Client: The target is a MoaD/ThiS family protein from Actinomycetota, possibly just one domain of it: MSRVSVRLFGGAAEAFGEAEAEVDGVTTLTGLADALGEADGRLREILEQCSFFVDGEHRKNLDATLPEECRVDVLPPFAGG

The starting design is a minibinder of 94 residues: MAKKKKKKKEVKELKKIIKKLLKELDKLYEKIVKLAGKNVEEKVEDRYFIIRQWAVEAKPSNLEQAVELLEDSIEWLKKTIKKIKKKKKKKEKQ

Backbone model:
Amino acid sequence: MSRVSVRLFGGAAEAFGEAEAEVDGVTTLTGLADALGEADGRLREILEQCSFFVDGEHRKNLDATLPEECRVDVLPPFAGG
Amino acid sequence: MAKKKKKKKEVKELKKIIKKLLKELDKLYEKIVKLAGKNVEEKVEDRYFIIRQWAVEAKPSNLEQAVELLEDSIEWLKKTIKKIKKKKKKKEKQ
Repeated sequence: MSRVSVRLFGGAAEAFGEAEAEVDGVTTLTGLADALGEADGRLREILEQCSFFVDGEHRKNLDATLPEECRVDVLPPFAGG
Repeated sequence: MAKKKKKKKEVKELKKIIKKLLKELDKLYEKIVKLAGKNVEEKVEDRYFIIRQWAVEAKPSNLEQAVELLEDSIEWLKKTIKKIKKKKKKKEKQ
């Protein structure tokens, strides 16, 4: 289980209502995205299109196990959208 | 910390900072390409191209976030360059 410090960018931050969050008890980026989008279908759709960086490294496999503590940056495909 | 000073930054000033940061980011990536050639790692390419595009297309409401991303990426690329140079120096001694 992981302790994740999240930074949300652009439209993801707008839909979430904050640019930063702390999420505990997740094991994957898929789990993180589910936790972040739990209450808002618009955010869920945005998150499906985002790029995720774990400790600065782009992660293509969202089901890989996260480090016990990490930072995740969540970027929509364009800031211009 | 002076949170109120952050709120007084104008869009014009942030765009100027972003232009400078983009030039530095490009220079650092060019150095990596020269040093590593065909061996530029995909994670380095991904970090550069994704962050660069995001910052270029940032809306006025996202300019502070673009600055943060560019600054983090510049630091990350500088560390990458140091690692490549250290590897070259070690091989030269051997």

Where does it sit?

Consultant: Its second and third helices lie against a target face where Phe9, Phe53 and Leu75 form a hydrophobic patch, with Arg7, Glu57, His58 and Lys60 around it. Structures and binding effects here are all model predictions, so experiments might show something different.

Client: The first round puts tyrosine in place of Trp54, in the binder's second helix. The tryptophan rests on target Phe9, Gly10 and Leu75 and hydrogen-bonds to the backbone of Pro76. What happens?

Consultant: Predicted binding is reduced. Tyrosine keeps target Phe9 and Leu75, but its hydrogen bond goes to the Gly10 backbone, and binder Glu68 loses its salt bridge to target Arg7. The larger indole probably fills this spot better.

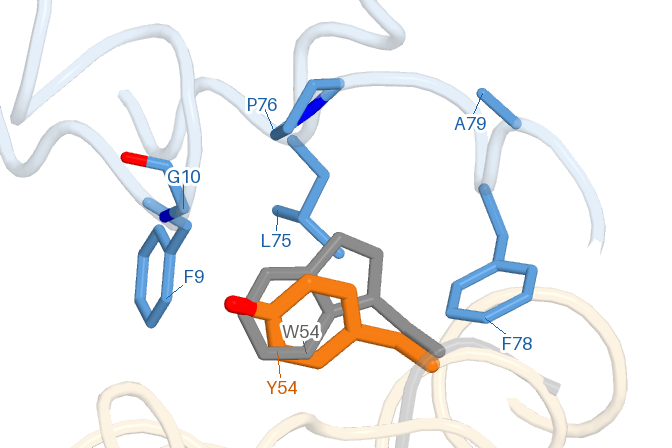
Tyrosine (orange) in place of Trp54 (gray), with target residues including Phe9, Gly10, Leu75 and Pro76 in blue. Dashes in these pictures mark polar contacts in a single prediction; some don't hold up in repeat predictions, and the text doesn't count them.

Client: What about phenylalanine in place of Leu69, which touches target Phe9 and Leu75 from the third helix?

Consultant: That reduces predicted binding. The ring also reaches target Phe53 and Asp73, but binder Ile51 loses Phe53 and Trp54 shifts from target Gly10 toward Pro76. The extra bulk seems to disturb its neighbors.

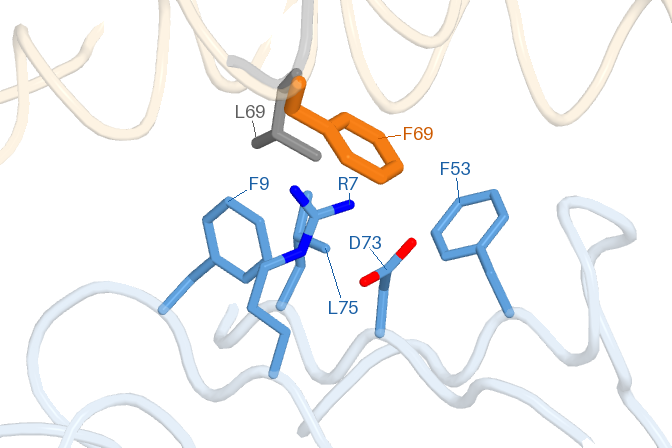
Phenylalanine in place of Leu69, with target Phe9, Phe53, Asp73 and Leu75.

Client: Next is tyrosine in place of Asn62, a binder loop residue that only grazes target Gly10 and Glu14.

Consultant: Predicted binding is improved, and Tyr62 joins the running best. It lies against both target residues and hydrogen-bonds to Glu14 and the Gly11 backbone. Its longer reach likely outweighs the hydrogen bond binder Gln65 loses to the target's Leu8 backbone.

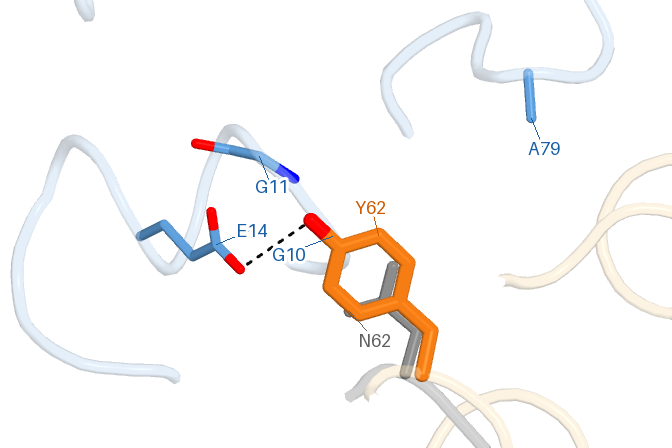
Tyrosine in place of Asn62, with target Gly10, Gly11 and Glu14.

Client: Now lysine in place of Arg47, asparagine in place of Glu57 and phenylalanine in place of Leu69. In the second helix, Arg47 touches target Phe53 and Gly56, hydrogen-bonding to the latter's backbone, while the binder's Glu57 touches target Phe78. Leu69 sits as before.

Consultant: Together they reduce predicted binding. Lys47 keeps arginine's contacts, Asn57 merely brushes target Ala79 and Gly80, and binder Trp76 gains target Glu57. Phe69 again reaches target Phe53 as binder Ile51 loses it, making it a plausible cause, though the other mutations may contribute.

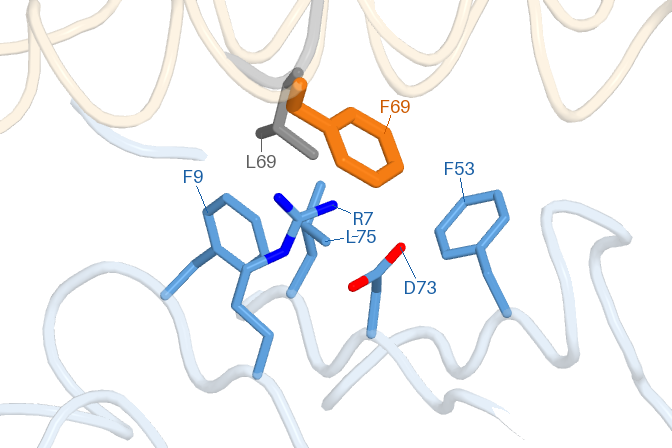
Phenylalanine in place of Leu69 in the combined variant, with target Phe9, Phe53 and Leu75.

Client: And lysine in place of the binder's Glu57, the residue against target Phe78?

Consultant: Predicted binding is essentially unchanged, so the running best stays. Lysine touches Phe78 too, suggesting that charge matters little here.

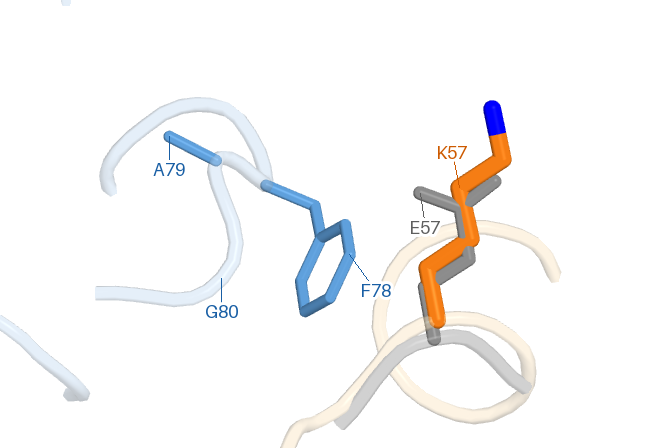
Lysine in place of binder Glu57, with target Phe78, Ala79 and Gly80.

Client: How does tyrosine fare in place of Leu69, over target Phe9 and Leu75?

Consultant: Predicted binding is greatly reduced. Tyrosine adds target Arg7 and a hydrogen bond to Asp73, yet binder Ile51 again loses target Phe53. Both aromatic rings appear too bulky, and burying a hydroxyl may cost more still.

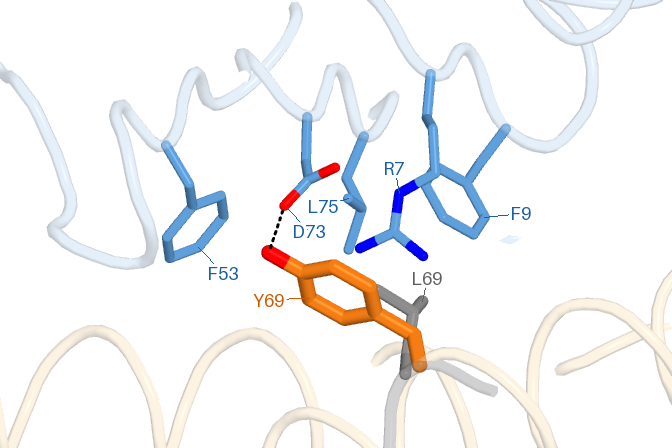
Tyrosine in place of Leu69, with target Arg7, Phe9, Asp73 and Leu75.

Client: Take leucine in place of binder Glu57, aspartate in place of Glu68 and glutamate in place of Leu69. The originals meet target Phe78, Arg7 and the Phe9 and Leu75 pair, respectively.

Consultant: Predicted binding is sharply reduced, and no reliable bound arrangement emerges from which to read contacts. A charge on the hydrophobic patch is a likely problem, but the mutations cannot be separated.

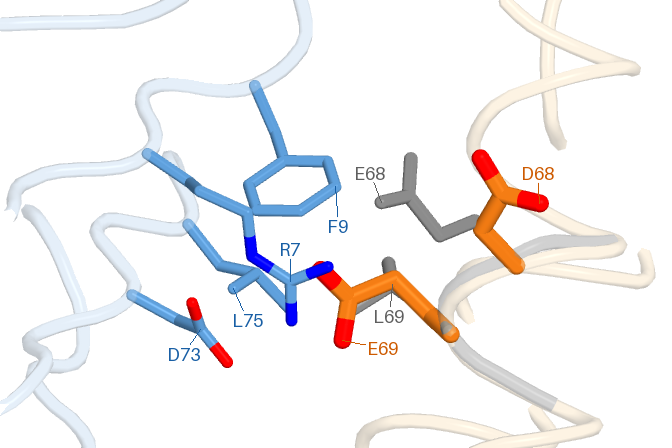
Glutamate in place of Leu69 and aspartate in place of Glu68, overlaid on the earlier design's pose, with target Arg7, Phe9 and Leu75.

Client: What of tryptophan in place of Arg47, which lies against target Phe53 and Gly56?

Consultant: This greatly reduces predicted binding. Tryptophan keeps target Phe53 and the Gly56 backbone hydrogen bond and adds Glu57. However, binder Asp46 no longer nestles against target His58, and Trp54 loses target Gly10. A large, rigid ring may crowd the helix.

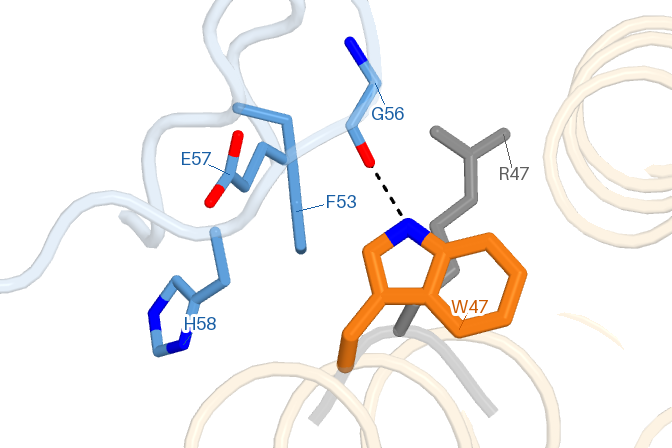
Tryptophan in place of Arg47, with target Phe53, Gly56, Glu57 and His58.

Client: And threonine in place of Arg47, with the same target neighbors?

Consultant: Predicted binding is improved, so Thr47 is carried forward. It still touches target Phe53 and now hydrogen-bonds to the His58 backbone. Binder Asp72 gains a salt bridge to target Arg71 and Trp76 meets target Glu57, although Asp46 loses its hydrogen bond to target His58 and Trp54 loses target Gly10. A small polar side chain probably fits this strand edge more comfortably.

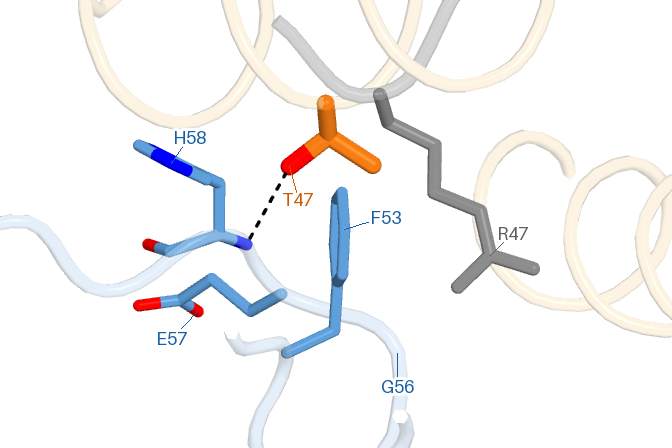
Threonine in place of Arg47, with target Phe53, Gly56 and His58.

Client: The next round has glycine in place of Lys59, a binder loop residue without a stable target contact.

Consultant: Predicted binding stays about the same, and glycine is not kept. It skims target Phe78, while binder Tyr62 loses some contact with target Glu14. The lysine apparently contributes little.

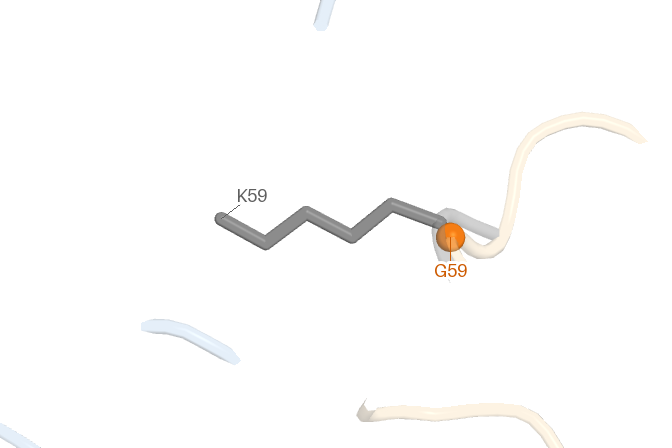
Glycine in place of Lys59, with no target residue near enough to draw.

Client: What about tyrosine in place of Trp76, which leans on target Gly56 and Glu57 from the third helix?

Consultant: That leaves predicted binding unchanged, so tryptophan stays. Tyrosine touches and hydrogen-bonds to target Glu57 but gives up Gly56, and binder Asp72 comes near the similarly charged target Asp73. Gains and losses may cancel.

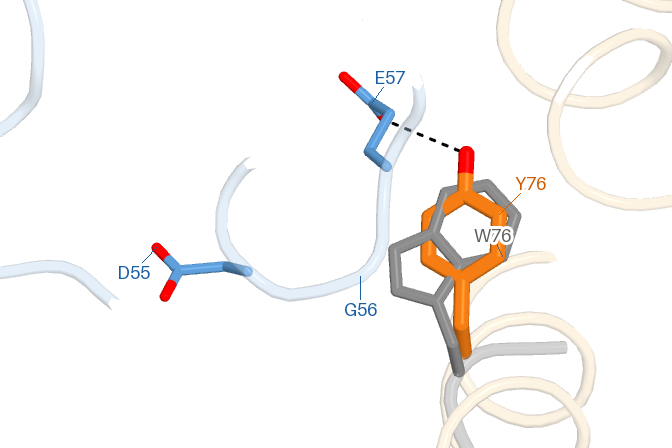
Tyrosine in place of Trp76, with target Asp55, Gly56 and Glu57.

Client: And phenylalanine in place of Lys3, in the binder's N-terminal loop, which has no lasting hold on the target?

Consultant: Predicted binding is about unchanged, and the running best stands. Phenylalanine finds no consistent partner either.

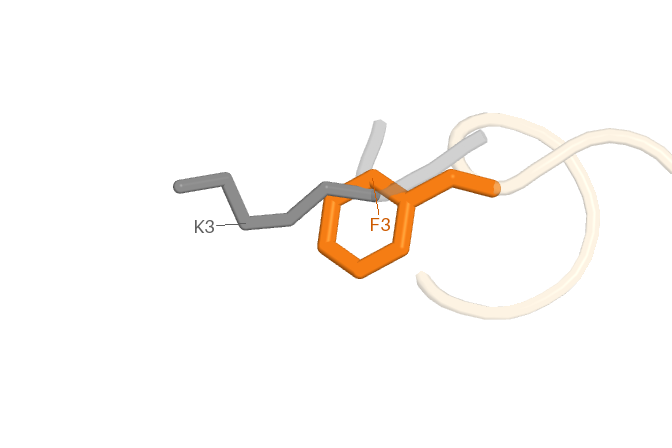
Phenylalanine in place of Lys3, with the old binder overlaid on the new pose and no target residue near enough to draw.

Client: Now leucine in place of Ala2, phenylalanine in place of Lys3 and glycine in place of binder Glu57. Only Glu57 has a steady contact, with target Phe78.

Consultant: The combination improves predicted binding and becomes the running best. Leu2 settles on target Ala13 and Glu18, Phe3 on Ala13 and Glu14, and Gly57 only brushes Ala79 and Gly80. Binder Trp54 regains target Gly10, and Gln65 its hydrogen bond to the target's Leu8 backbone. A hydrophobic N-terminus plausibly extends the interface, but Phe3 alone makes no difference, and no single mutation can take the credit.

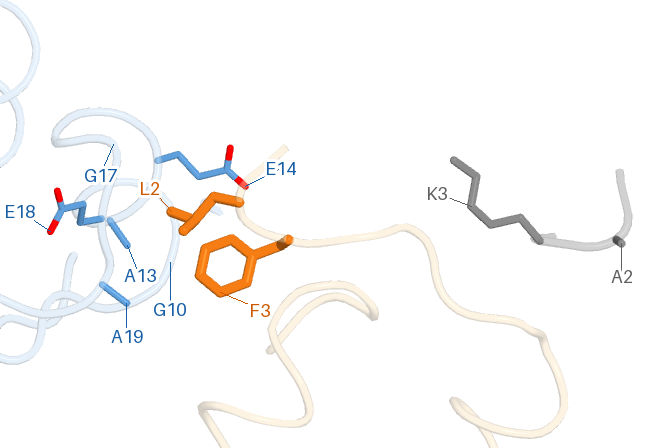
Leucine in place of Ala2 and phenylalanine in place of Lys3, with the old binder overlaid on the new pose, beside target Ala13, Glu14 and Glu18.

Client: Consider histidine in place of Lys43, glutamate in place of Asp46 and phenylalanine in place of Trp76. In the second helix, Lys43 forms a salt bridge with target Glu57 and Asp46 touches target His58. Trp76 covers target Gly56 and Glu57.

Consultant: Predicted binding is much reduced. His43 trades the salt bridge for a hydrogen bond, Glu46 bonds to target His58 and Lys60, and Phe76 keeps tryptophan's partners. Elsewhere, binder Phe3 detaches, Gln65 loses target Leu8 and Asp72 nears target Asp73. Those changes may outweigh the gains, but the responsible mutation is unclear.

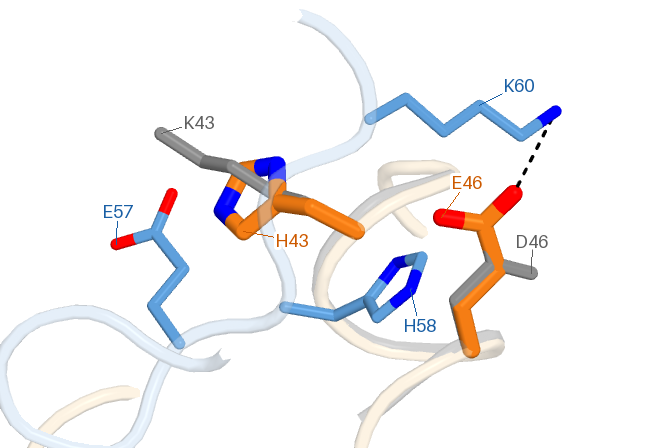
Glutamate in place of Asp46 and histidine in place of Lys43, with target Glu57, His58 and Lys60.

Client: What does leucine do in place of Glu42, the second-helix residue forming a salt bridge with target Lys60?

Consultant: Predicted binding is effectively unchanged, and Glu42 stays. Leucine makes no persistent contact, so that bridge seems dispensable, perhaps because water competes for both charges.

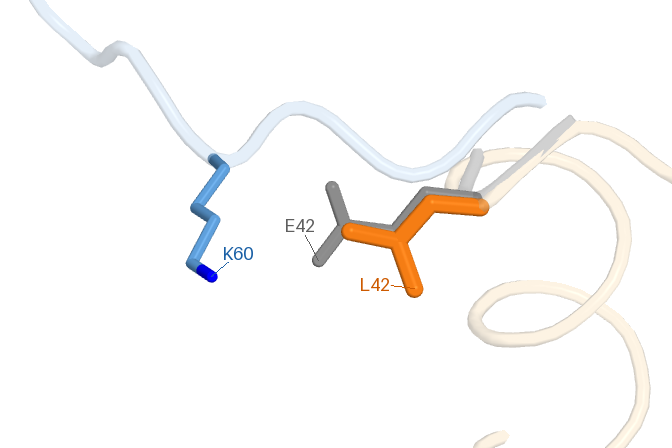
Leucine in place of Glu42, with target Lys60.

Client: Then arginine in place of Phe3, asparagine in place of Tyr62 and glutamate in place of Gln65? Phe3 touches target Ala13 and Glu14, and Tyr62 holds Gly10 and Glu14. Gln65, in the third helix, touches target Phe9 and hydrogen-bonds to the Leu8 and Gly10 backbones.

Consultant: These reduce predicted binding by a wide margin. Arg3 has no stable partner, Asn62 hardly reaches target Gly10, and binder Trp54 loses that residue. Glu65 keeps target Phe9 and Gly10 but loses Leu8, perhaps because a carboxylate cannot donate a hydrogen bond. Undoing Tyr62 likely explains part of the drop.

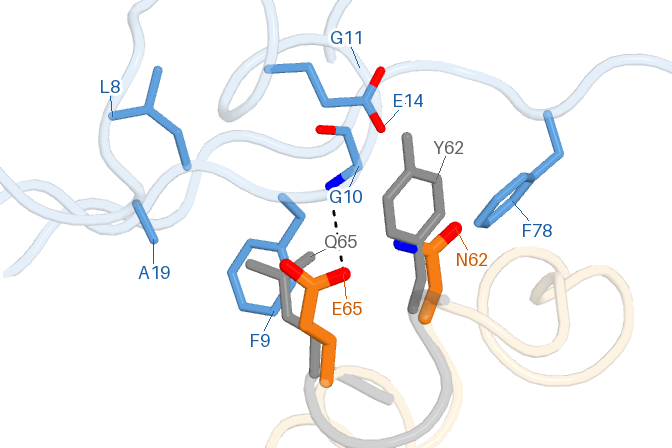
Glutamate in place of Gln65 and asparagine in place of Tyr62, with target Leu8, Phe9, Gly10 and Glu14.

Client: How about tyrosine in place of Glu42, the partner of target Lys60?

Consultant: Here predicted binding is reduced. Tyrosine touches and hydrogen-bonds to Lys60, while far away binder Phe3 lets go and Gln65 loses target Leu8. Leucine also gives up the salt bridge without penalty, so the local contacts do not explain this result.

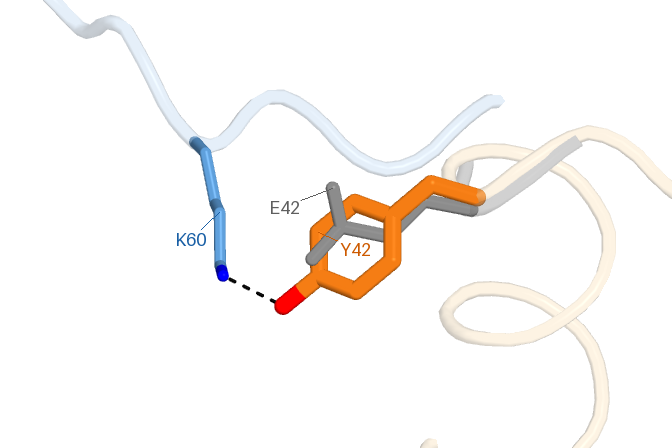
Tyrosine in place of Glu42, with target Lys60.

Client: And glutamine in place of Trp54, which now covers target Phe9, Gly10, Leu75 and Ala79 and hydrogen-bonds to the Pro76 backbone?

Consultant: Predicted binding is greatly reduced. Glutamine touches target Leu75 and Pro77 and hydrogen-bonds to the Phe78 backbone, but abandons Phe9 and Gly10. Binder Phe3 also detaches. New polar contacts elsewhere apparently cannot replace a broad ring on this patch.

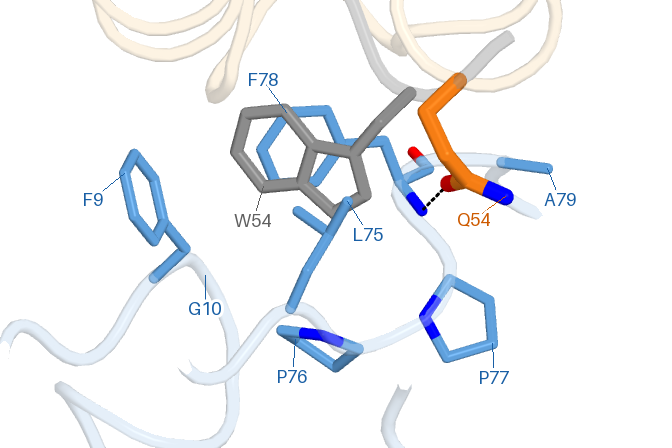
Glutamine in place of Trp54, with target Phe9, Gly10, Leu75, Pro77 and Phe78.

Client: Which design comes out best overall?

Consultant: The one carrying Leu2, Phe3, Thr47, Gly57 and Tyr62. Its predicted binding is greatly improved over the start, and its interface is modelled with confidence: MLFKKKKKKEVKELKKIIKKLLKELDKLYEKIVKLAGKNVEEKVEDTYFIIRQWAVGAKPSYLEQAVELLEDSIEWLKKTIKKIKKKKKKKEKQ

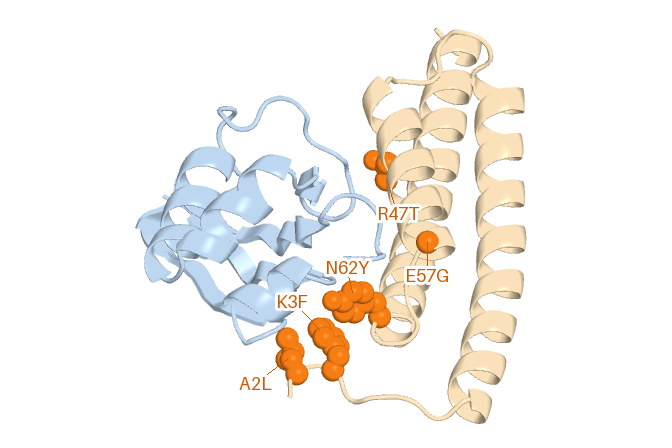
The final complex, with the target pale blue, the binder pale orange and side chains that differ from the start as orange spheres.

Client: So what does this target want from a binder?

Consultant: The predictions favor a well-fitted hydrophobic center, with binder Trp54 and Leu69 over target Phe9 and Leu75. Binder Ile50 and Ile51 lie on target Phe53, though neither is varied here. Beside them, position 47 does best with a small polar threonine that reaches the target's His58 backbone.

Toward target Gly10 and Glu14, they favor tyrosine at binder position 62, offering both a ring and a hydroxyl. Binder Gln65 and the hydrophobic Leu2 and Phe3 appear to support that side, although the evidence comes from combined mutations. Binder positions 57, 59 and 76 tolerate the single mutations tried, and the salt bridge at 42 looks optional.

They disfavor smaller or more polar residues at binder position 54, aromatic rings and probably charge at 69, tryptophan at 47 and tyrosine at 42. Added contacts at one position often come with losses at another, so judge each mutation across the whole interface.